The target was a DNA-binding helix-turn-helix protein from Selenomonas, possibly a single domain of it. Its binding site centred on a helix with small hydrophobic side chains, bordered by lysine-bearing loops. All structures and outcomes described here were predicted computationally and remain unverified by experiment.

Target sequence: MLNIERGEGEVRETKKKTNLLVARVASGKTQRQVAQEAQINERVYQNYEYDENEPRIRTAIRIADALGVKDVRSLWGGNPVRA

Starting binder, a nanobody: DVQLVESGGGLVQAGGSLRLSCAASGFTFSDYIMYWGRQAPGKGREWVSGIAPDGSIAAYASSVKGRFTISRDNAKNTLYLQMNNLKPEDTALYYCVKLLSPEYYYVSGDDPYFYWGQGTQVTVSS

A model of the two together, with the target as the first chain:
């Protein structure tokens, strides 16, 4: 049927370049690697990257540590790091 | 042609500092996540740090976090690595690294492809 084509296009086109996604790509790690290091399910991590849910503070700290990001506010604080 | 030209390496005593530069050309520098990588003698390549296209987010390997700072100047097409409190284990050939395509943000099972510069040697004596 046509469901795969519709869903496929939606996933690739609509995902925002969230600060978390950019930080993960900058860390050189896969979603699975970050999820394992942060001790969470990979699907739960993906929902954070796609801005579909927000982690609780302790989970956010573990994710920032896994990514090697010094400032958790750069991921979820709403204030981008200025150049 | 894409070119990444690293400079600023040298011989430094442990505890010292160096600042590396990478001059980029042949692509729209401000569109890309950029990285520093390194390779110590007889070892594999190691990721050191990466930085978002606009410089807003930086990530570091645990071995360098708190000592190294990545930055970029998009007006000058230049990537930087400030290295403080250098240790002998930081001795390596340091590479400026570019993700081959900005679309690789979605890689879930595939290795992304990277373009590596020629490198600049950093040697830290004890």
């Amino acid at each position: 049927m046509l469901n795969i084509e519709r869903g496929e296009g939606e996933v690739r086109e609509t995902k925002k370049k969230t600060n978390l996604l950019v930080a993960r790509v900058a860390s050189g790690k896969t979603q699975r690697q970050v999820a394992q290091e942060a001790q969470i399910n990979e699907r739960v991590y993906q929902n954070y990257e796609y801005d579909e849910n927000e982690p609780r503070i302790r989970t956010a700290i573990r994710i920032a540590d896994a990514l090697g990001v010094k400032d958790v506010r750069s991921l979820w604080g709403g204030n981008p790091v200025r150049a | 042609d894409v070119q990444l030209v690293e400079s600023g390496g040298g011989l430094v005593q442990a505890g010292g500092s160096l600042r590396l530069s990478c001059a980029a050309s042949g692509f729209t520098f401000s569109d890309y996540i950029m990285y520093w990588g390194r390779q110590a003698p007889g070892k594999g390549r190691e990721w050191v740090s990466g930085i978002a296209p606009d410089g807003s987010i930086a990530a570091y390997a645990s071995s360098v976090k708190g000592r190294f700072t990545i930055s970029r100047d998009n007006a000058k097409n230049t990537l930087y690595l400030q290295m403080n409190n250098l240790k002998p284990e930081d001795t390596a050939l340091y590479y400026c690294v570019k993700l081959l395509s900005p679309e690789y943000y979605y890689v879930s099972g595939d290795d992304p492809y990277f373009y590596w510069g020629q490198g600049t040697q950093v040697t830290v004596s004890s």

Numbering runs sequentially along each chain, and residues belong to the binder unless marked as the target's. At the start, Ile33 and Tyr35 in CDR1 and Ile57 and Ala59 in CDR2 covered the target helix from Asn19 to Ser27. Framework residues Tyr60 and Lys65 met target Gly68 and Lys70, while Tyr105 in CDR3 lay against target Lys17, Leu21 and Val25.

## Mutant 1

After Ala52Met, the binder showed a large loss in predicted affinity relative to the starting design. Ala52 in CDR2 had only grazed target Val22, and the mutant could not be placed reliably. Methionine may have been too long for the space beside the helix.

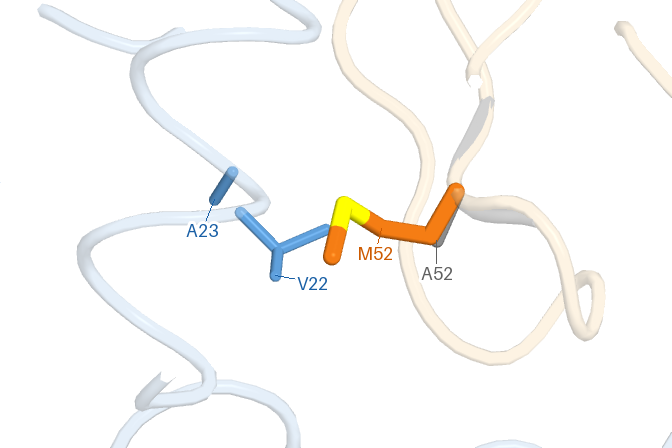
Ala52Met overlaid on the earlier pose, with the old side chain gray, the new one orange, and target Val22 and Ala23 blue. Here and below, any dashes link polar atoms that lie close in one sampled model; the text counts only contacts that most of the models share.

## Mutant 2

Under Ala59Thr, predicted affinity went up, making this the best design so far. Threonine kept alanine's contacts with target Ala26 and Ser27, reached target Ala23, and hydrogen-bonded to the backbone of target Ala26. Its methyl and hydroxyl groups probably suited a surface where small side chains left the backbone accessible.

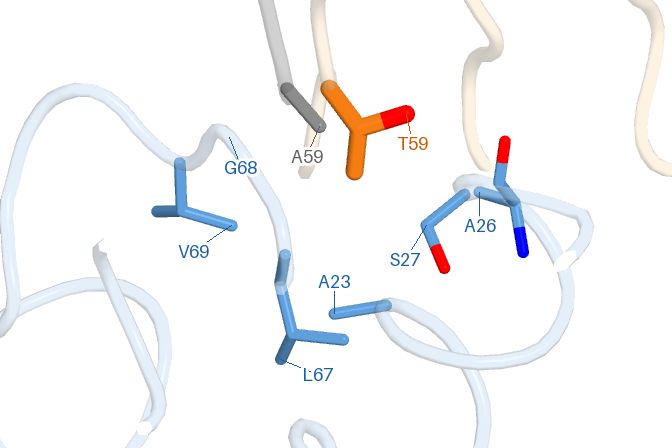
Ala59Thr beside target Ala23, Ala26 and Ser27.

## Mutant 3

Per the model, Ile33Val, Ile57Thr and Tyr106Lys probably lowered affinity sharply. Valine kept position 33 against target Val25 and Ala26, but Thr57 gave up target Asn19 and Val22, retaining Ala23 and gaining Ser74. In CDR3, position 106 lost its backbone hydrogen bond to target Arg24. Either loss could have mattered.

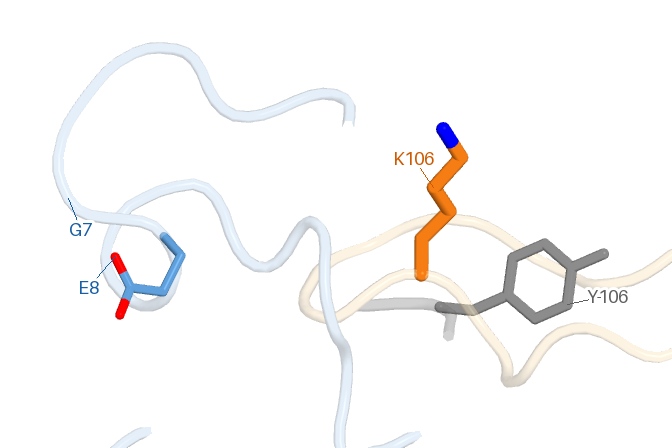
Tyr106Lys with target Gly7 and Glu8.

## Mutant 4

The binder was modified through Gly50Ser, Tyr104Leu and Ser108Ile, and its computed affinity fell steeply. Gly50 had brushed target Ala26, Ser108 had skimmed target Gln31, Glu42 and Gln46, and Tyr104 had lacked a stable partner. No dependable pose emerged to explain the fall.

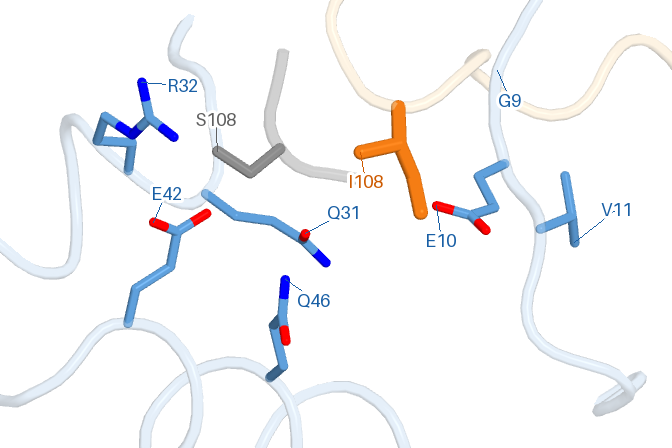
Ser108Ile overlaid on the earlier pose, with target Gln31, Glu42 and Gln46.

## Mutant 5

In the Ala58Tyr, Thr59Ser and Glu103Trp mutant, the modelled interaction was greatly weakened. The binder shifted, and Ser59 held only target Ser27, without threonine's hydrogen bond. Tyr58 remained peripheral, while Trp103 gained target Lys17 and Val22. Elsewhere, Lys65 lost a hydrogen bond to the backbone of target Val69, and Tyr105 left target Lys17 and Leu21. The losses apparently outweighed the new packing.

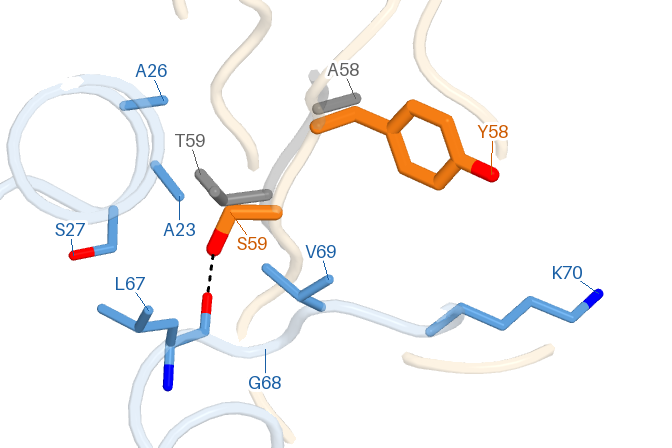
Thr59Ser and Ala58Tyr near target Ala26, Ser27, Gly68 and Val69.

## Mutant 6

Ser108Gly was expected to leave the complex about as stable as the best design so far. The pose shifted, and serine's faint contacts with target Gln31, Glu42 and Gln46 disappeared, suggesting that they had contributed little. The substitution was not kept.

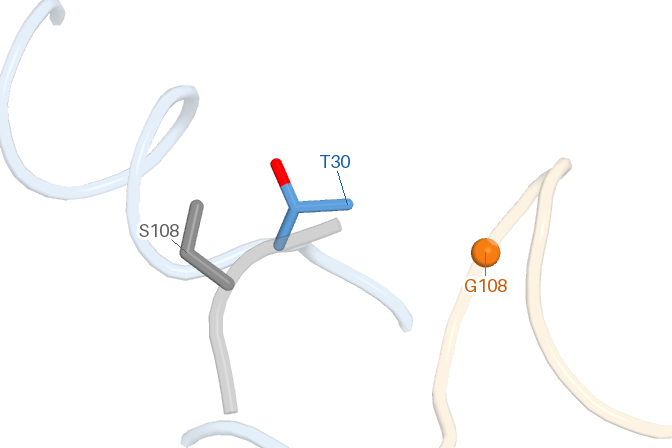
Ser108Gly near target Thr30, with the old binder overlaid on the new pose.

## Mutant 7

After Asp110Ser, predicted affinity roughly matched that of the best design so far, which stayed unchanged. Asp110 in CDR3 had touched target Glu8 and Gly9 and hydrogen-bonded to the backbone of target Glu10. Serine made no lasting contact, though Tyr105 picked up target Val25. Removing a negative charge near two glutamates may have offset the lost bond.

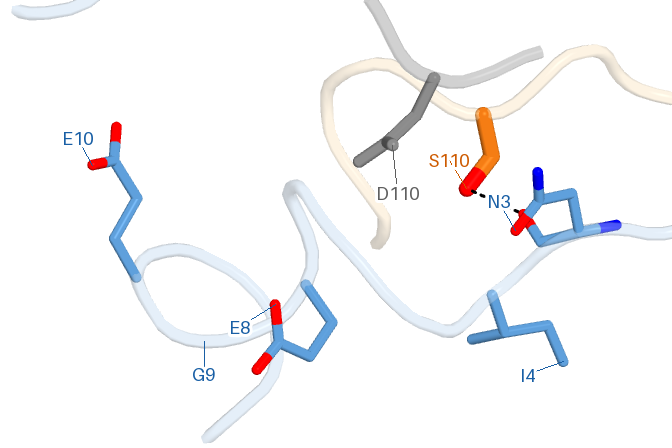
Asp110Ser with target Glu8, Gly9 and Glu10.

## Mutant 8

Under Ser108Lys, Asp110Ser and Tyr113Gly, computed affinity rose, and all three were carried forward. Positions 110 and 113 released the target stretch from Glu5 to Glu10, and Lys108 only grazed target Glu10. Meanwhile, framework Trp47 gained target Gly28, and Tyr104 gained target Lys17. Freeing CDR3 may have let the binder settle better. Asp110Ser alone had been neutral, so the gain probably required at least one of its companions.

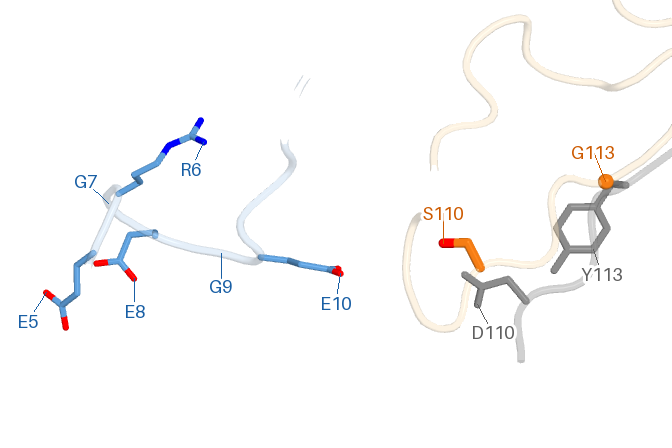
Tyr113Gly and Asp110Ser beside target Glu5 through Glu10.

## Mutant 9

According to the model, Ile51Leu, Thr59Ile and Tyr104Trp probably cut affinity severely. Position 51 lost a marginal contact, and Trp104 kept target Lys17 but not Val22. Ile59 still touched target Ala23 and Ala26 but had no hydroxyl to bond with. The binder shifted, breaking hydrogen bonds from Tyr60 and Lys65 to target Gly68 and Val69, respectively, although Lys65 found target Gly68 instead.

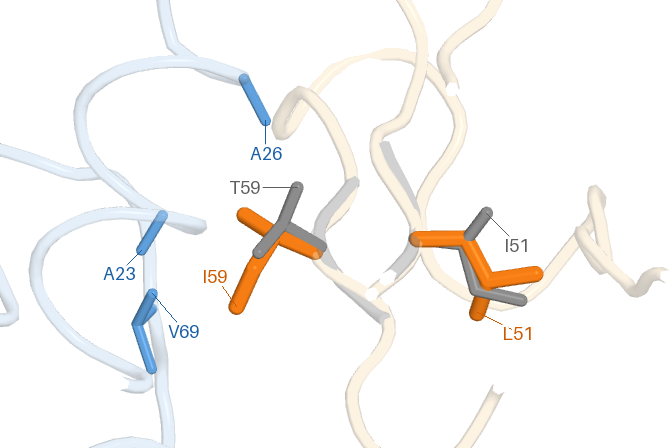
Thr59Ile and Ile51Leu near target Ala23, Ala26 and Val69, with the old binder overlaid on the new pose.

## Mutant 10

With Ile51Arg, Thr59Asp and Tyr106Arg introduced, predicted affinity dropped far below that of the best design so far. Ile51 and Tyr106 had made only glancing contacts, whereas Thr59 had sat against the target helix. Burying a charge there may have been costly, but no reliable pose was found and the three effects could not be separated.

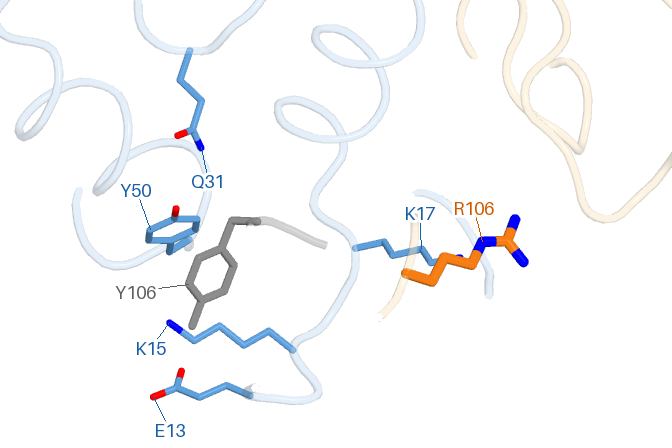
Tyr106Arg overlaid on the earlier pose, with target Glu13, Gln31 and Tyr50.

## Mutant 11

In the Asp54Asn, Leu99Phe and Tyr105Leu mutant, the predicted interaction was much weaker. Phe99 packed more fully on target Val25, Asn54 newly brushed target Val81 and Arg82, and position 105 traded faint contacts with target Lys15 and Lys17 for one with Arg12. The pose moved and Trp47 left target Gly28, but these changes did not clearly explain so large a loss.

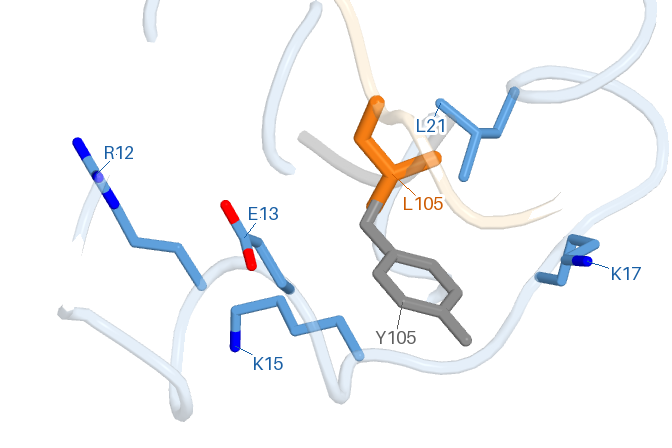
Tyr105Leu with target Arg12, Lys15 and Lys17.

## Mutant 12

Together, Pro53Glu, Tyr105Gln and Gly109Leu were expected to strengthen the complex, and all were kept. Where proline in CDR2 had skimmed target Val22, Glu53 formed a salt bridge with target Lys17. Gln105 engaged target Lys15 and Lys17 more fully than tyrosine had, while position 109 still lacked a steady partner. Acidic and polar groups plausibly suited this basic loop, though no substitution was tested alone.

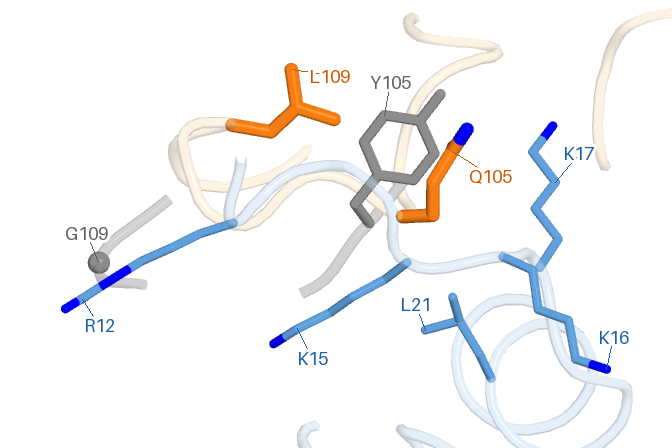
Tyr105Gln and Gly109Leu with target Lys15, Lys16 and Lys17.

## Mutant 13

After Ile57Phe, the binder showed a large loss in modelled affinity. The ring kept target Asn19 and Val22 but exchanged Ala23 for Ser74. Although Thr59 gained a hydrogen bond, Trp47, Pro102 and Tyr104 lost contacts with target Gly28, Lys17 and Leu21, respectively. The extra bulk seemingly disturbed the wider interface.

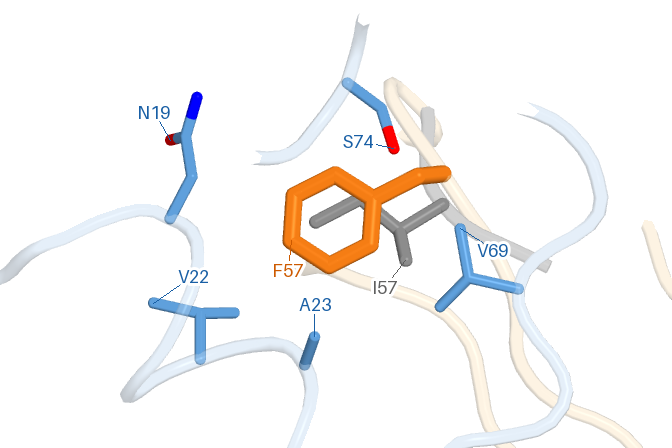
Ile57Phe among target Asn19, Val22, Ala23 and Ser74.

## Mutant 14

Under Pro102Ser, predicted affinity held about steady, and proline was retained. Both residues hydrogen-bonded to target Lys17 through their own backbone, which probably explained why this CDR3 side chain mattered little.

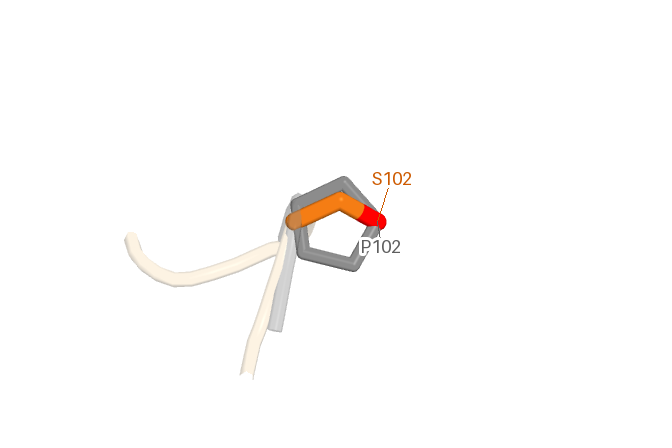
Pro102Ser, with no target residue near enough to be drawn.

## Mutant 15

Per the model, the reversions Glu53Pro, Thr59Ala and Gln105Tyr probably reduced affinity greatly. The salt bridge to target Lys17 and the hydrogen bond to target Ala26 vanished, and position 105 moved from the target lysines to Leu21 as the pose shifted. This supported the value of the three replaced residues as a group.

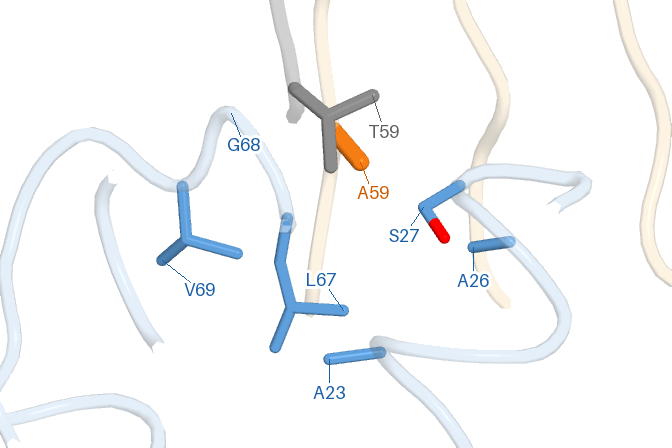
Thr59Ala beside target Ala23, Ala26 and Ser27.

## Mutant 16

The binder was altered through Ile57Trp, and its computed affinity fell sharply. Isoleucine had fitted against target Asn19, Val22 and Ala23, whereas tryptophan yielded no trustworthy pose. Like phenylalanine, it was probably too bulky.

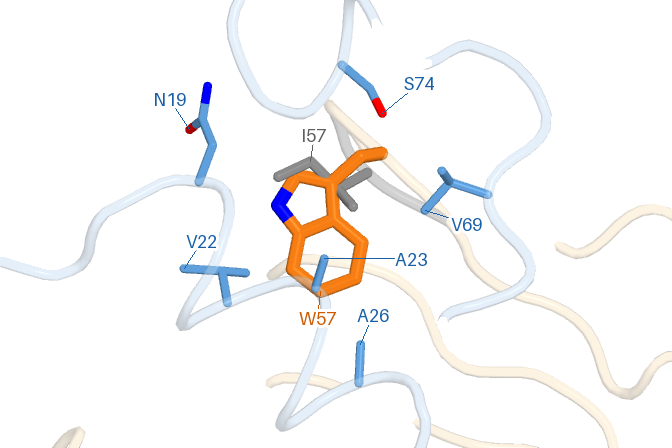
Ile57Trp overlaid on the earlier pose, with target Asn19, Val22 and Ala23.

## The final design

Mutant 12 was the best overall, with predicted binding far better than at the start. It carried Pro53Glu, Ala59Thr, Tyr105Gln, Ser108Lys, Gly109Leu, Asp110Ser and Tyr113Gly.

Final sequence: DVQLVESGGGLVQAGGSLRLSCAASGFTFSDYIMYWGRQAPGKGREWVSGIAEDGSIATYASSVKGRFTISRDNAKNTLYLQMNNLKPEDTALYYCVKLLSPEYQYVKLSDPGFYWGQGTQVTVSS

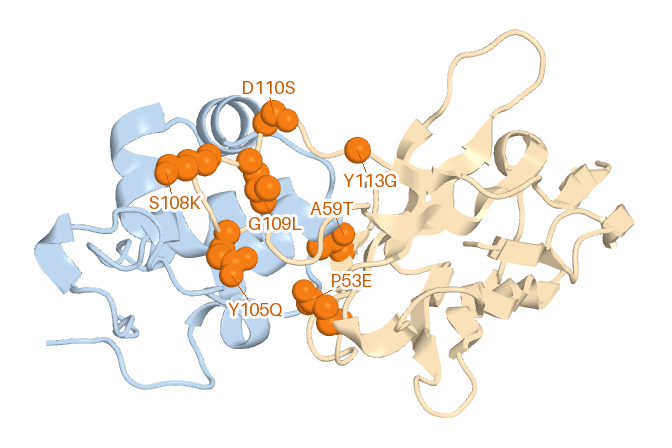
The final complex, with the target pale blue, the binder pale orange and the substituted side chains as orange spheres.

## What the target wanted

The predictions favored hydrophobic cover for the target helix from Leu21 to Ala26, supplied by Ile33, Tyr35, Ile57 and Tyr104. Position 57 suited a medium-sized aliphatic side chain, and position 59 did best with threonine, which both packed and hydrogen-bonded. Framework Trp47 rested on target Gly28, while Tyr60 and Lys65 bonded to the target backbone at Gly68 and Val69. Near target Lys15 and Lys17, the favored combination included an acid at 53 and a neutral polar side chain at 105.

The predictions argued most directly against methionine at 52 and aromatic rings at 57. Every mutant that replaced Thr59 also fared much worse, though always alongside other substitutions. CDR3 contacts with the target stretch from Glu5 to Glu10 appeared dispensable.